Client: The target is 4a-hydroxytetrahydrobiopterin dehydratase from Ottowia.

Target sequence: MSTLPGWRTTTLNAAPAIEKHWRLPGFRQAMALAQAVADLAEQLNHHPDLLVSYGHCTVRWTTHDAGGVTALDLDAARHTDALAERLGATAHTA

Starting nanobody, numbered sequentially: QVQLVESGGGLVQAEGSLRLSCLVSGDDFSIAILGWYRQAPGKQREFVARILMSGSTYYADSVRGRFTISKDNSKKTLYLQMGSLQPEDTAVYYCRLYSYGSYWGQGTQVTVSS

Predicted complex (target, then binder):
């Protein structure tokens, strides 16, 4: 597995998850990243939590049926990074 | 412009094997989600197999254990090895690339006779 820079482990509803925070110039650009990740989620038939605020987008992956992070979540994170790079987002520490 | 060209379809007897190929041009093959879909006459197009950037693979239940998806990043080619073929596998098979948009091939016919 290549490293997942900026992805950190966190807990959602007592289950482990991985999440990453992105910085973008404004709300419209943050929504564009969220929409790209939503399209990715439909392709994977696997959906993340998304939080959009002015200039920020947070993406959180987990597999609820498995009680935590699976290989699918790691793959989803890699694809998320590629989308964010294409859209000019920069990683942001929370 | 991304272009996808399927090959390897044809007529095969039940229990036989067939290997489909999909040559991709114009986009970044290595970061894409790649997949095979199929459409039987009178039915909706359905998912068959998917391979992710990491090489992780996923299959529809109806083909799990009989079909193997793989790719070769250097050749920009997606493969579907189909084994233990049954008449119910008869369909037009489409390759798909998803990266920043979704692209489809024109399809290749697979016909499985009894």
């Amino acid at each position: 597995m290549s490293t997942l820079p900026g992805w950190r482990t966190t807990t959602l509803n007592a289950a482990p998850a991985i999440e990453k925070h992105w910085r973008l110039p404004g709300f419209r650009q943050a929504m564009a990243l969220a929409q790209a990740v939503a399209d990715l989620a439909e392709q994977l038939n696997h959906h993340p939590d998304l939080l959009v605020s002015y200039g920020h987008c947070t993406v959180r992956w987990t597999t609820h049926d498995a009680g935590g992070v699976t290989a699918l979540d790691l793959d989803a994170a890699r694809h998320t990074d590629a989308l964010a790079e294409r859209l000019g987002a920069t990683a942001h520490t929370a | 412009q991304v272009q996808l060209v399927e090959s390897g379809g044809g007529l095969v007897q039940a229990e036989g094997s067939l290997r489909l190929s999909c040559l991709v041009s114009g986009d970044d093959f290595s970061i894409a989600i790649l997949g095979w879909y199929r459409q039987a006459p009178g039915k909706q197009r359905e998912f068959v197999a998917r391979i992710l950037m990491s090489g992780s693979t996923y299959y529809a239940d109806s083909v799990r254990g009989r079909f193997t998806i793989s790719k070769d990043n250097s050749k920009k080619t997606l493969y579907l090895q189909m084994g233990s073929l049954q008449p119910e596998d008869t369909a037009v098979y489409y390759c798909r690339l998803y990266s920043y948009g979704s692209y489809w091939g024109q399809g290749t016919q697979v016909t499985v006779s009894s």

Consultant: All structures and binding effects here are computed, not measured.

Client: The binder's Arg50, in CDR2, hydrogen-bonds to the backbone of target Gln43. If we introduce Arg50 to Asn, should we expect improvement?

Consultant: No, expect no meaningful change. Asn only grazes Gln43, which suggests that bond contributes little. Arg50 stays.

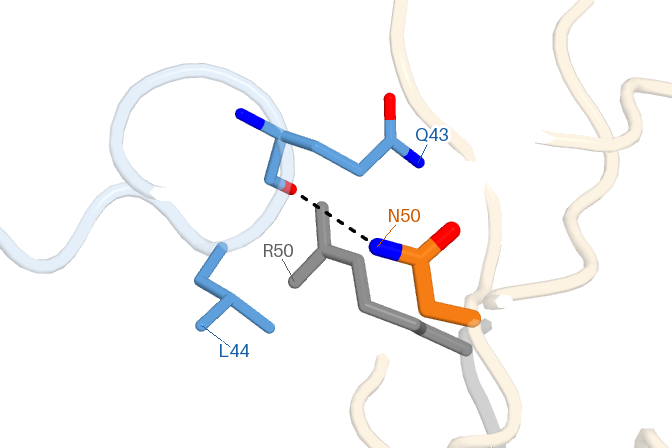
Arg50 to Asn near target Gln43 and Leu44, with the old side chain gray, the new one orange and target residues blue. Dashes in these pictures mark polar contacts in a single prediction; the text counts only contacts that most of the models share.

Client: Ile33, in CDR1, rests against target Leu44 and His79. Does Ile33 to Gly hurt binding?

Consultant: Yes, it is predicted to hurt, and this mutant has no reliable pose. Removing the side chain probably leaves a hydrophobic gap.

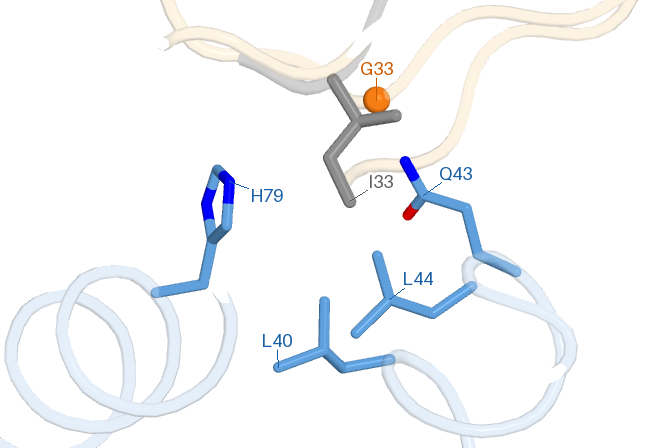
Ile33 to Gly near target Leu40, Leu44 and His79.

Client: Tyr100, in CDR3, lies against target Leu83 and Arg86. Is binding lower or higher after Tyr100 to Leu?

Consultant: Higher, by prediction. Leu keeps both contacts and adds target Leu87, so a fully nonpolar side chain seems to suit this leucine-rich patch. This becomes the best design so far.

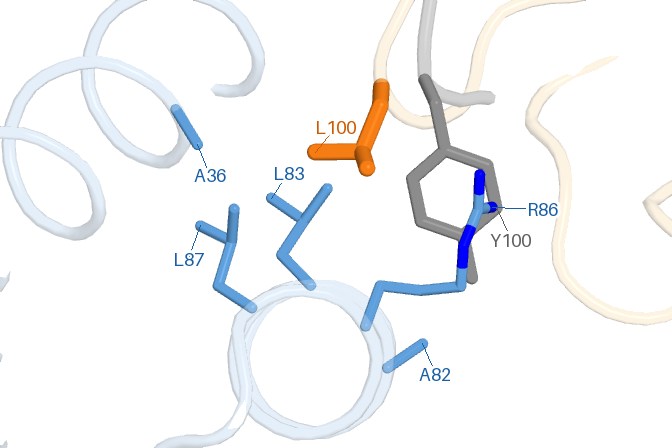
Tyr100 to Leu near target Leu83, Arg86 and Leu87.

Client: Ser54, in CDR2, hydrogen-bonds to target Asp75. Should we expect Ser54 to Asn to improve the binder?

Consultant: No, expect a steep decline, with no dependable pose. Asn can donate hydrogen bonds too, but may be too big here.

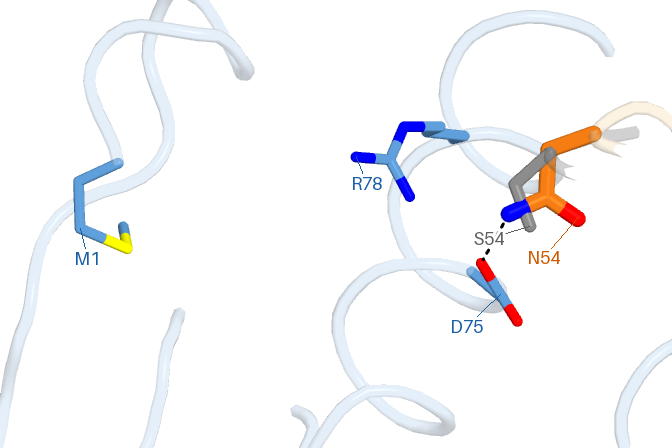
Ser54 to Asn near target Asp75 and Arg78.

Client: Does Ser54 to Trp, replacing the same Asp75 partner, hurt binding?

Consultant: Yes, badly, in the prediction, and again the pose is uncertain. A bulky ring probably cannot fit where the small hydroxyl meets the carboxylate.

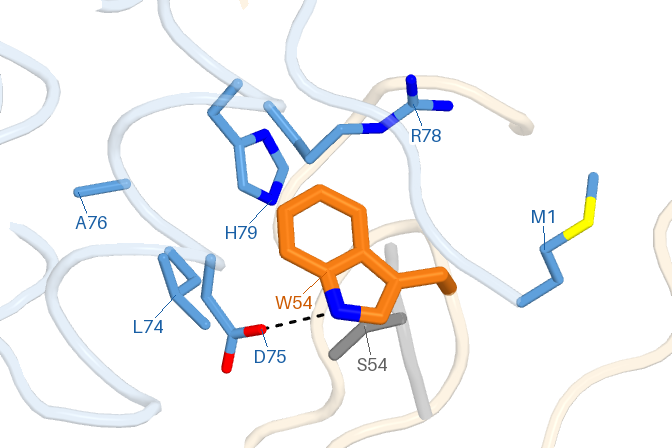
Ser54 to Trp near target Asp75, Arg78 and His79.

Client: Tyr58, in CDR2, just brushes target Leu72 and Asp75. Is binding lower or higher after Tyr58 to Ile?

Consultant: Predicted binding is lower. Ile makes no consistent target contact, so the ring may matter more than its light touch suggests.

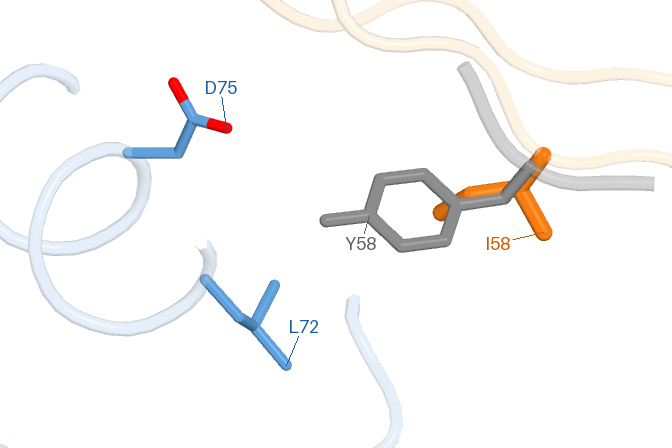
Tyr58 to Ile near target Leu72 and Asp75.

Client: Arg50 still bonds to the target's Gln43 backbone. If we introduce Arg50 to Lys, should we expect a gain?

Consultant: No, expect much the same binding. Lys preserves the charge and that bond, apparently an even trade. We keep Arg50.

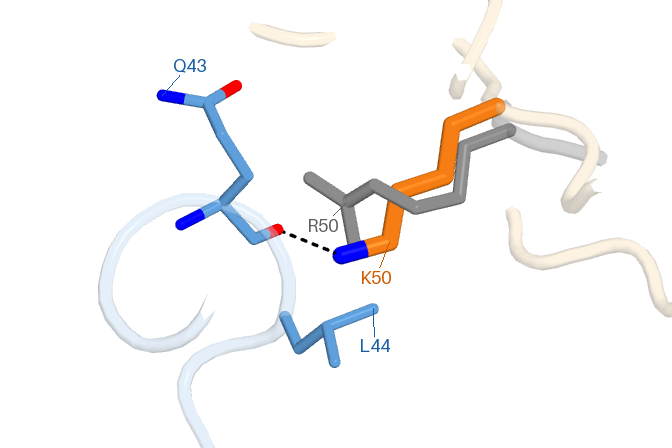
Arg50 to Lys near target Gln43 and Leu44.

Client: Leu100 sits against target Leu83, Arg86 and Leu87. Does Leu100 to Glu hurt?

Consultant: Yes, a large loss is predicted, with no trustworthy pose. Placing a charge among leucines likely costs more than pairing with Arg86 could repay.

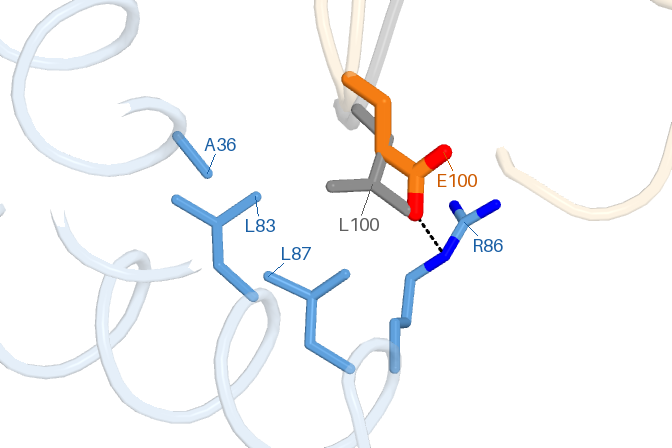
Leu100 to Glu near target Leu83, Arg86 and Leu87.

Client: Tyr98, in CDR3, contacts target Asp39, Leu40 and Gln43 and hydrogen-bonds to the Leu40 backbone. Is binding lower or higher after Tyr98 to Met?

Consultant: Higher, as modelled. Met keeps only Asp39 and Gln43, but binder Ile33 now reaches Leu40, and the binder's framework Tyr37 hydrogen-bonds to Gln43. The slimmer side chain may let its neighbors settle closer. Met98 joins Leu100 in the best design so far.

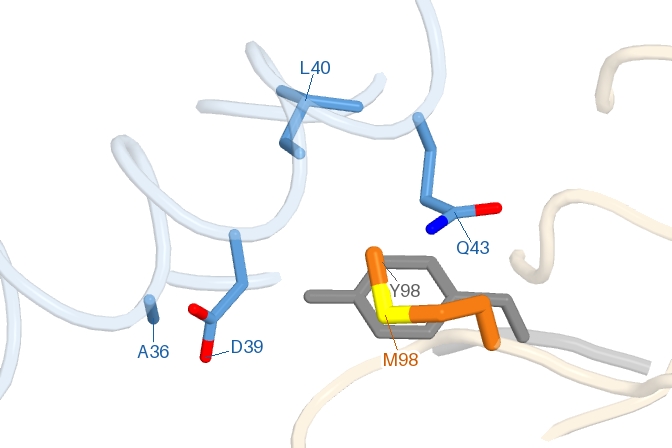
Tyr98 to Met near target Asp39, Leu40 and Gln43.

Client: Ile31, in CDR1, touches target Ala82, and its backbone hydrogen-bonds to target His79. Should we expect improvement from Ile31 to Met?

Consultant: No, expect a decline. Met keeps Ala82 but loses the backbone bond, perhaps because the loop shifts.

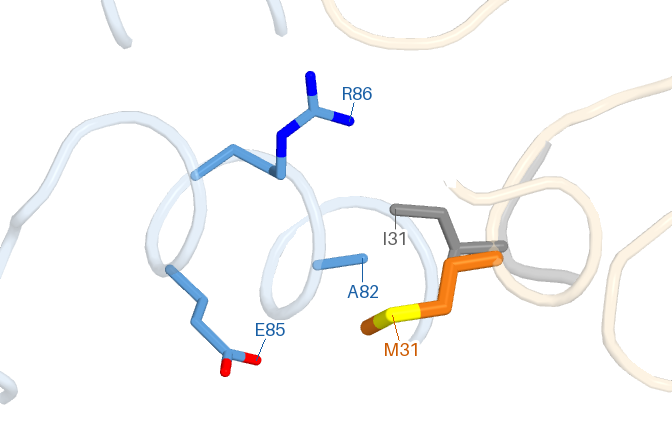
Ile31 to Met near target Ala82 and Arg86.

Client: Does Ile31 to Leu hurt, given those same Ala82 and His79 contacts?

Consultant: Yes, predicted binding falls. Leu keeps the bond but loses Ala82. Ile's branching close to the backbone may be what allows both.

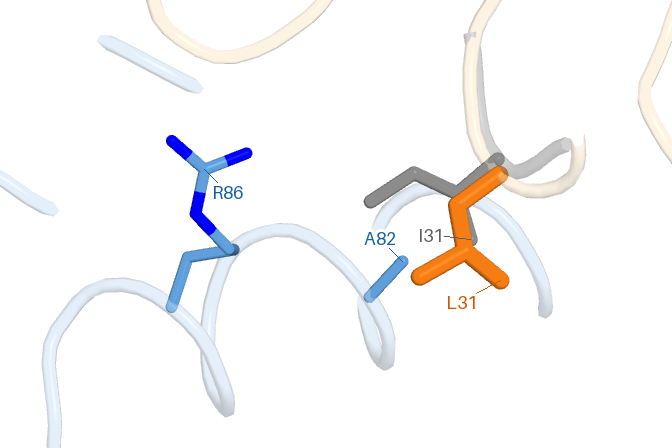
Ile31 to Leu near target Ala82 and Arg86.

Client: Ser54 offers its hydroxyl to target Asp75. Is binding lower or higher after Ser54 to Thr?

Consultant: Lower in the prediction, though less so than with Asn or Trp. Thr retains the bond and presses against target Asp75 and Arg78, so even an extra methyl may crowd this spot.

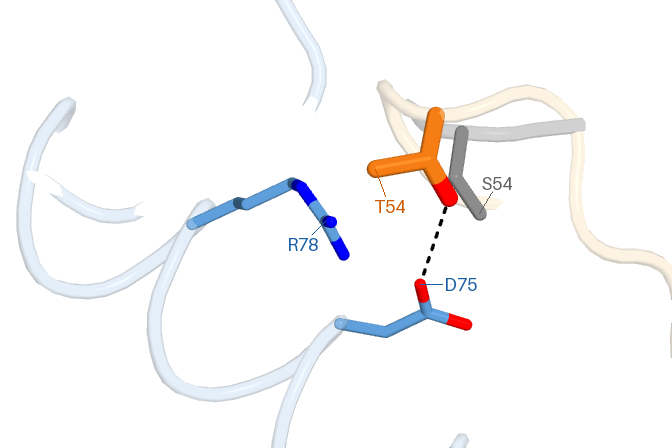
Ser54 to Thr near target Asp75 and Arg78.

Client: Leu100 covers target Leu83, Arg86 and Leu87. With Met98 present, should we expect the reversal, Leu100 to Tyr, to help?

Consultant: No, expect a sharp decline. Tyr touches Arg86 and Leu87 but misses Leu83, possibly displaced by its hydroxyl's need for a polar environment.

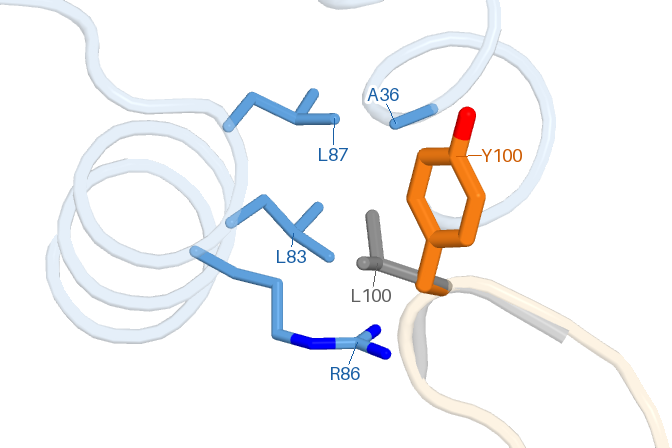
Leu100 to Tyr near target Leu83, Arg86 and Leu87.

Client: Tyr58 only skims target Leu72 and Asp75. Does Tyr58 to Gly hurt?

Consultant: Yes, the predicted drop is large. Gly has no lasting target contact, and binder Ser56 loses its hydrogen bond to Asp75. The ring may brace CDR2, a role Ile could only partly fill.

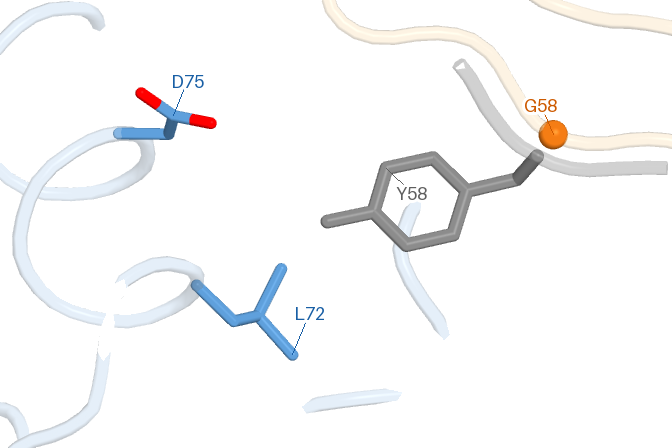
Tyr58 to Gly near target Leu72 and Asp75.

Client: Is binding lower or higher after Leu100 to Phe, in that patch of target Leu83, Arg86 and Leu87?

Consultant: Neither; it is predicted to be essentially the same. Phe keeps those contacts and adds target Ala36. The backbone of binder Asp27 gains a bond to Arg86, while binder Tyr37 loses its bond to Gln43. A ring evidently fits, which points to Tyr's hydroxyl as the earlier problem. Leu100 stays.

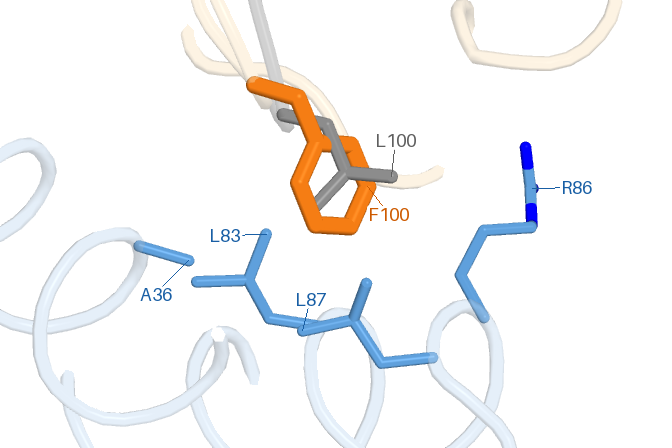
Leu100 to Phe near target Ala36, Leu83, Arg86 and Leu87.

Client: Leu52, in CDR2, nestles against target Leu44 and Asp75. If we introduce Leu52 to Asn, should we expect improvement?

Consultant: No, expect a major decline. Asn hydrogen-bonds to Asp75, but the Leu44 contact goes, as does binder Ser56's bond to Asp75. The new bond seemingly cannot replace the hydrophobic packing.

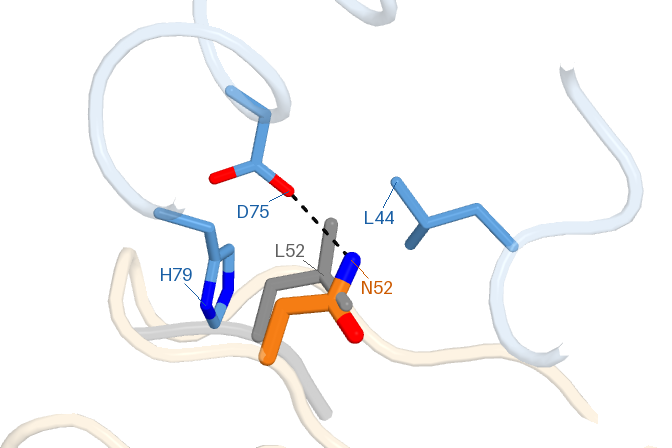
Leu52 to Asn near target Leu44, Asp75 and His79.

Client: Ile33 now contacts target Leu40, Leu44 and His79. Does Ile33 to Phe hurt?

Consultant: Yes, severely, by prediction. Phe adds target Gln43, and binder Leu52 reaches His79. But binder Ile31 loses its His79 bond, while binder Met53 and Leu100 lose target Arg78 and Leu83, respectively. The ring probably wedges the surfaces apart.

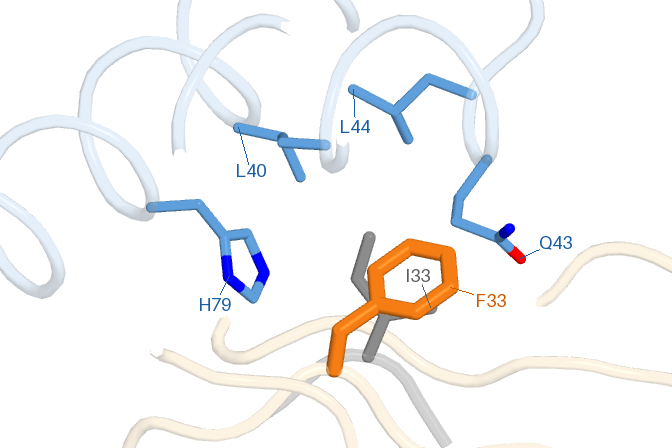
Ile33 to Phe near target Leu40, Gln43, Leu44 and His79.

Client: Arg50 has its bond to the backbone of target Gln43. Is binding lower or higher after Arg50 to Gln?

Consultant: Predicted binding is higher. Gln hydrogen-bonds to Gln43 itself, although binder Ile33 loses target Leu40. A neutral amide with more reach than Asn may suit this partner, though Asn and Lys were tried in earlier backgrounds. Gln50 enters the best design so far.

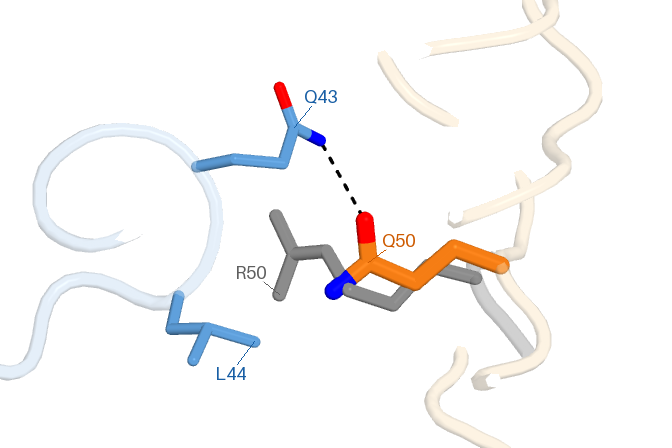
Arg50 to Gln near target Gln43 and Leu44.

Client: Met53, in CDR2, lies along target Arg78, His79 and Ala82, with a backbone bond to His79. Should we expect Met53 to Phe to help?

Consultant: No, expect a large decline. Phe loses Ala82 but keeps the rest. Binder Ser54 gains a backbone bond to target Asp75, and binder Ile31 loses a contact with target Arg86. A rigid ring may follow the helix poorly, though these changes hardly explain so big a drop.

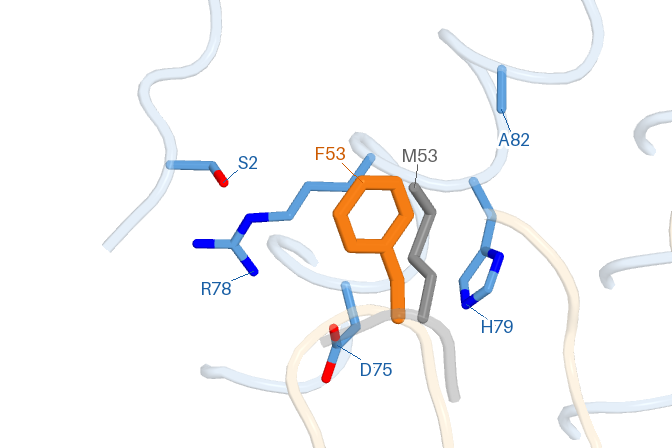
Met53 to Phe near target Arg78, His79 and Ala82.

Client: Which design is best overall?

Consultant: The one combining Arg50 to Gln, Tyr98 to Met and Tyr100 to Leu. It is predicted to bind far better than the start, with a confidently modelled interface.

Its sequence: QVQLVESGGGLVQAEGSLRLSCLVSGDDFSIAILGWYRQAPGKQREFVAQILMSGSTYYADSVRGRFTISKDNSKKTLYLQMGSLQPEDTAVYYCRLMSLGSYWGQGTQVTVSS

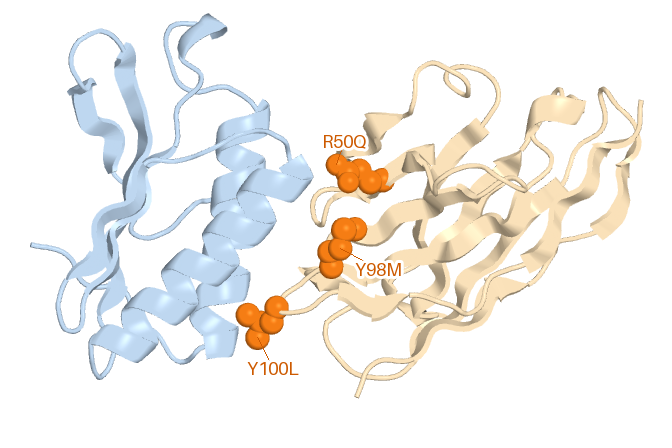
The final complex, with the target pale blue, the binder pale orange and the substituted side chains as orange spheres.

Client: What does this target want from a binder?

Consultant: The predictions favor closely fitting nonpolar side chains against its helices: binder Ile33 and Leu52 on target Leu44, Ile31 and Met53 by target His79 and Ala82, flexible Met98 against target Gln43, and Leu or Phe at 100 on target Leu83 and Leu87.

Polar partners surround them. Target Gln43 bonds to binder Tyr37, Gln50 and Arg96, target Asp75 to binder Ser54 and Ser56, and target Arg86 forms a salt bridge with binder Asp28. Of these binder positions, only 50 and 54 were varied, favoring Gln and Ser.

The predictions argue against enlarging Ser54, putting Gly or Phe at 33, using Asn at 52, Phe at 53, or Glu or Tyr at 100, and replacing Ile31 or Tyr58. Extra contacts alone are a poor guide, since a substitution can add some while disturbing its neighbors.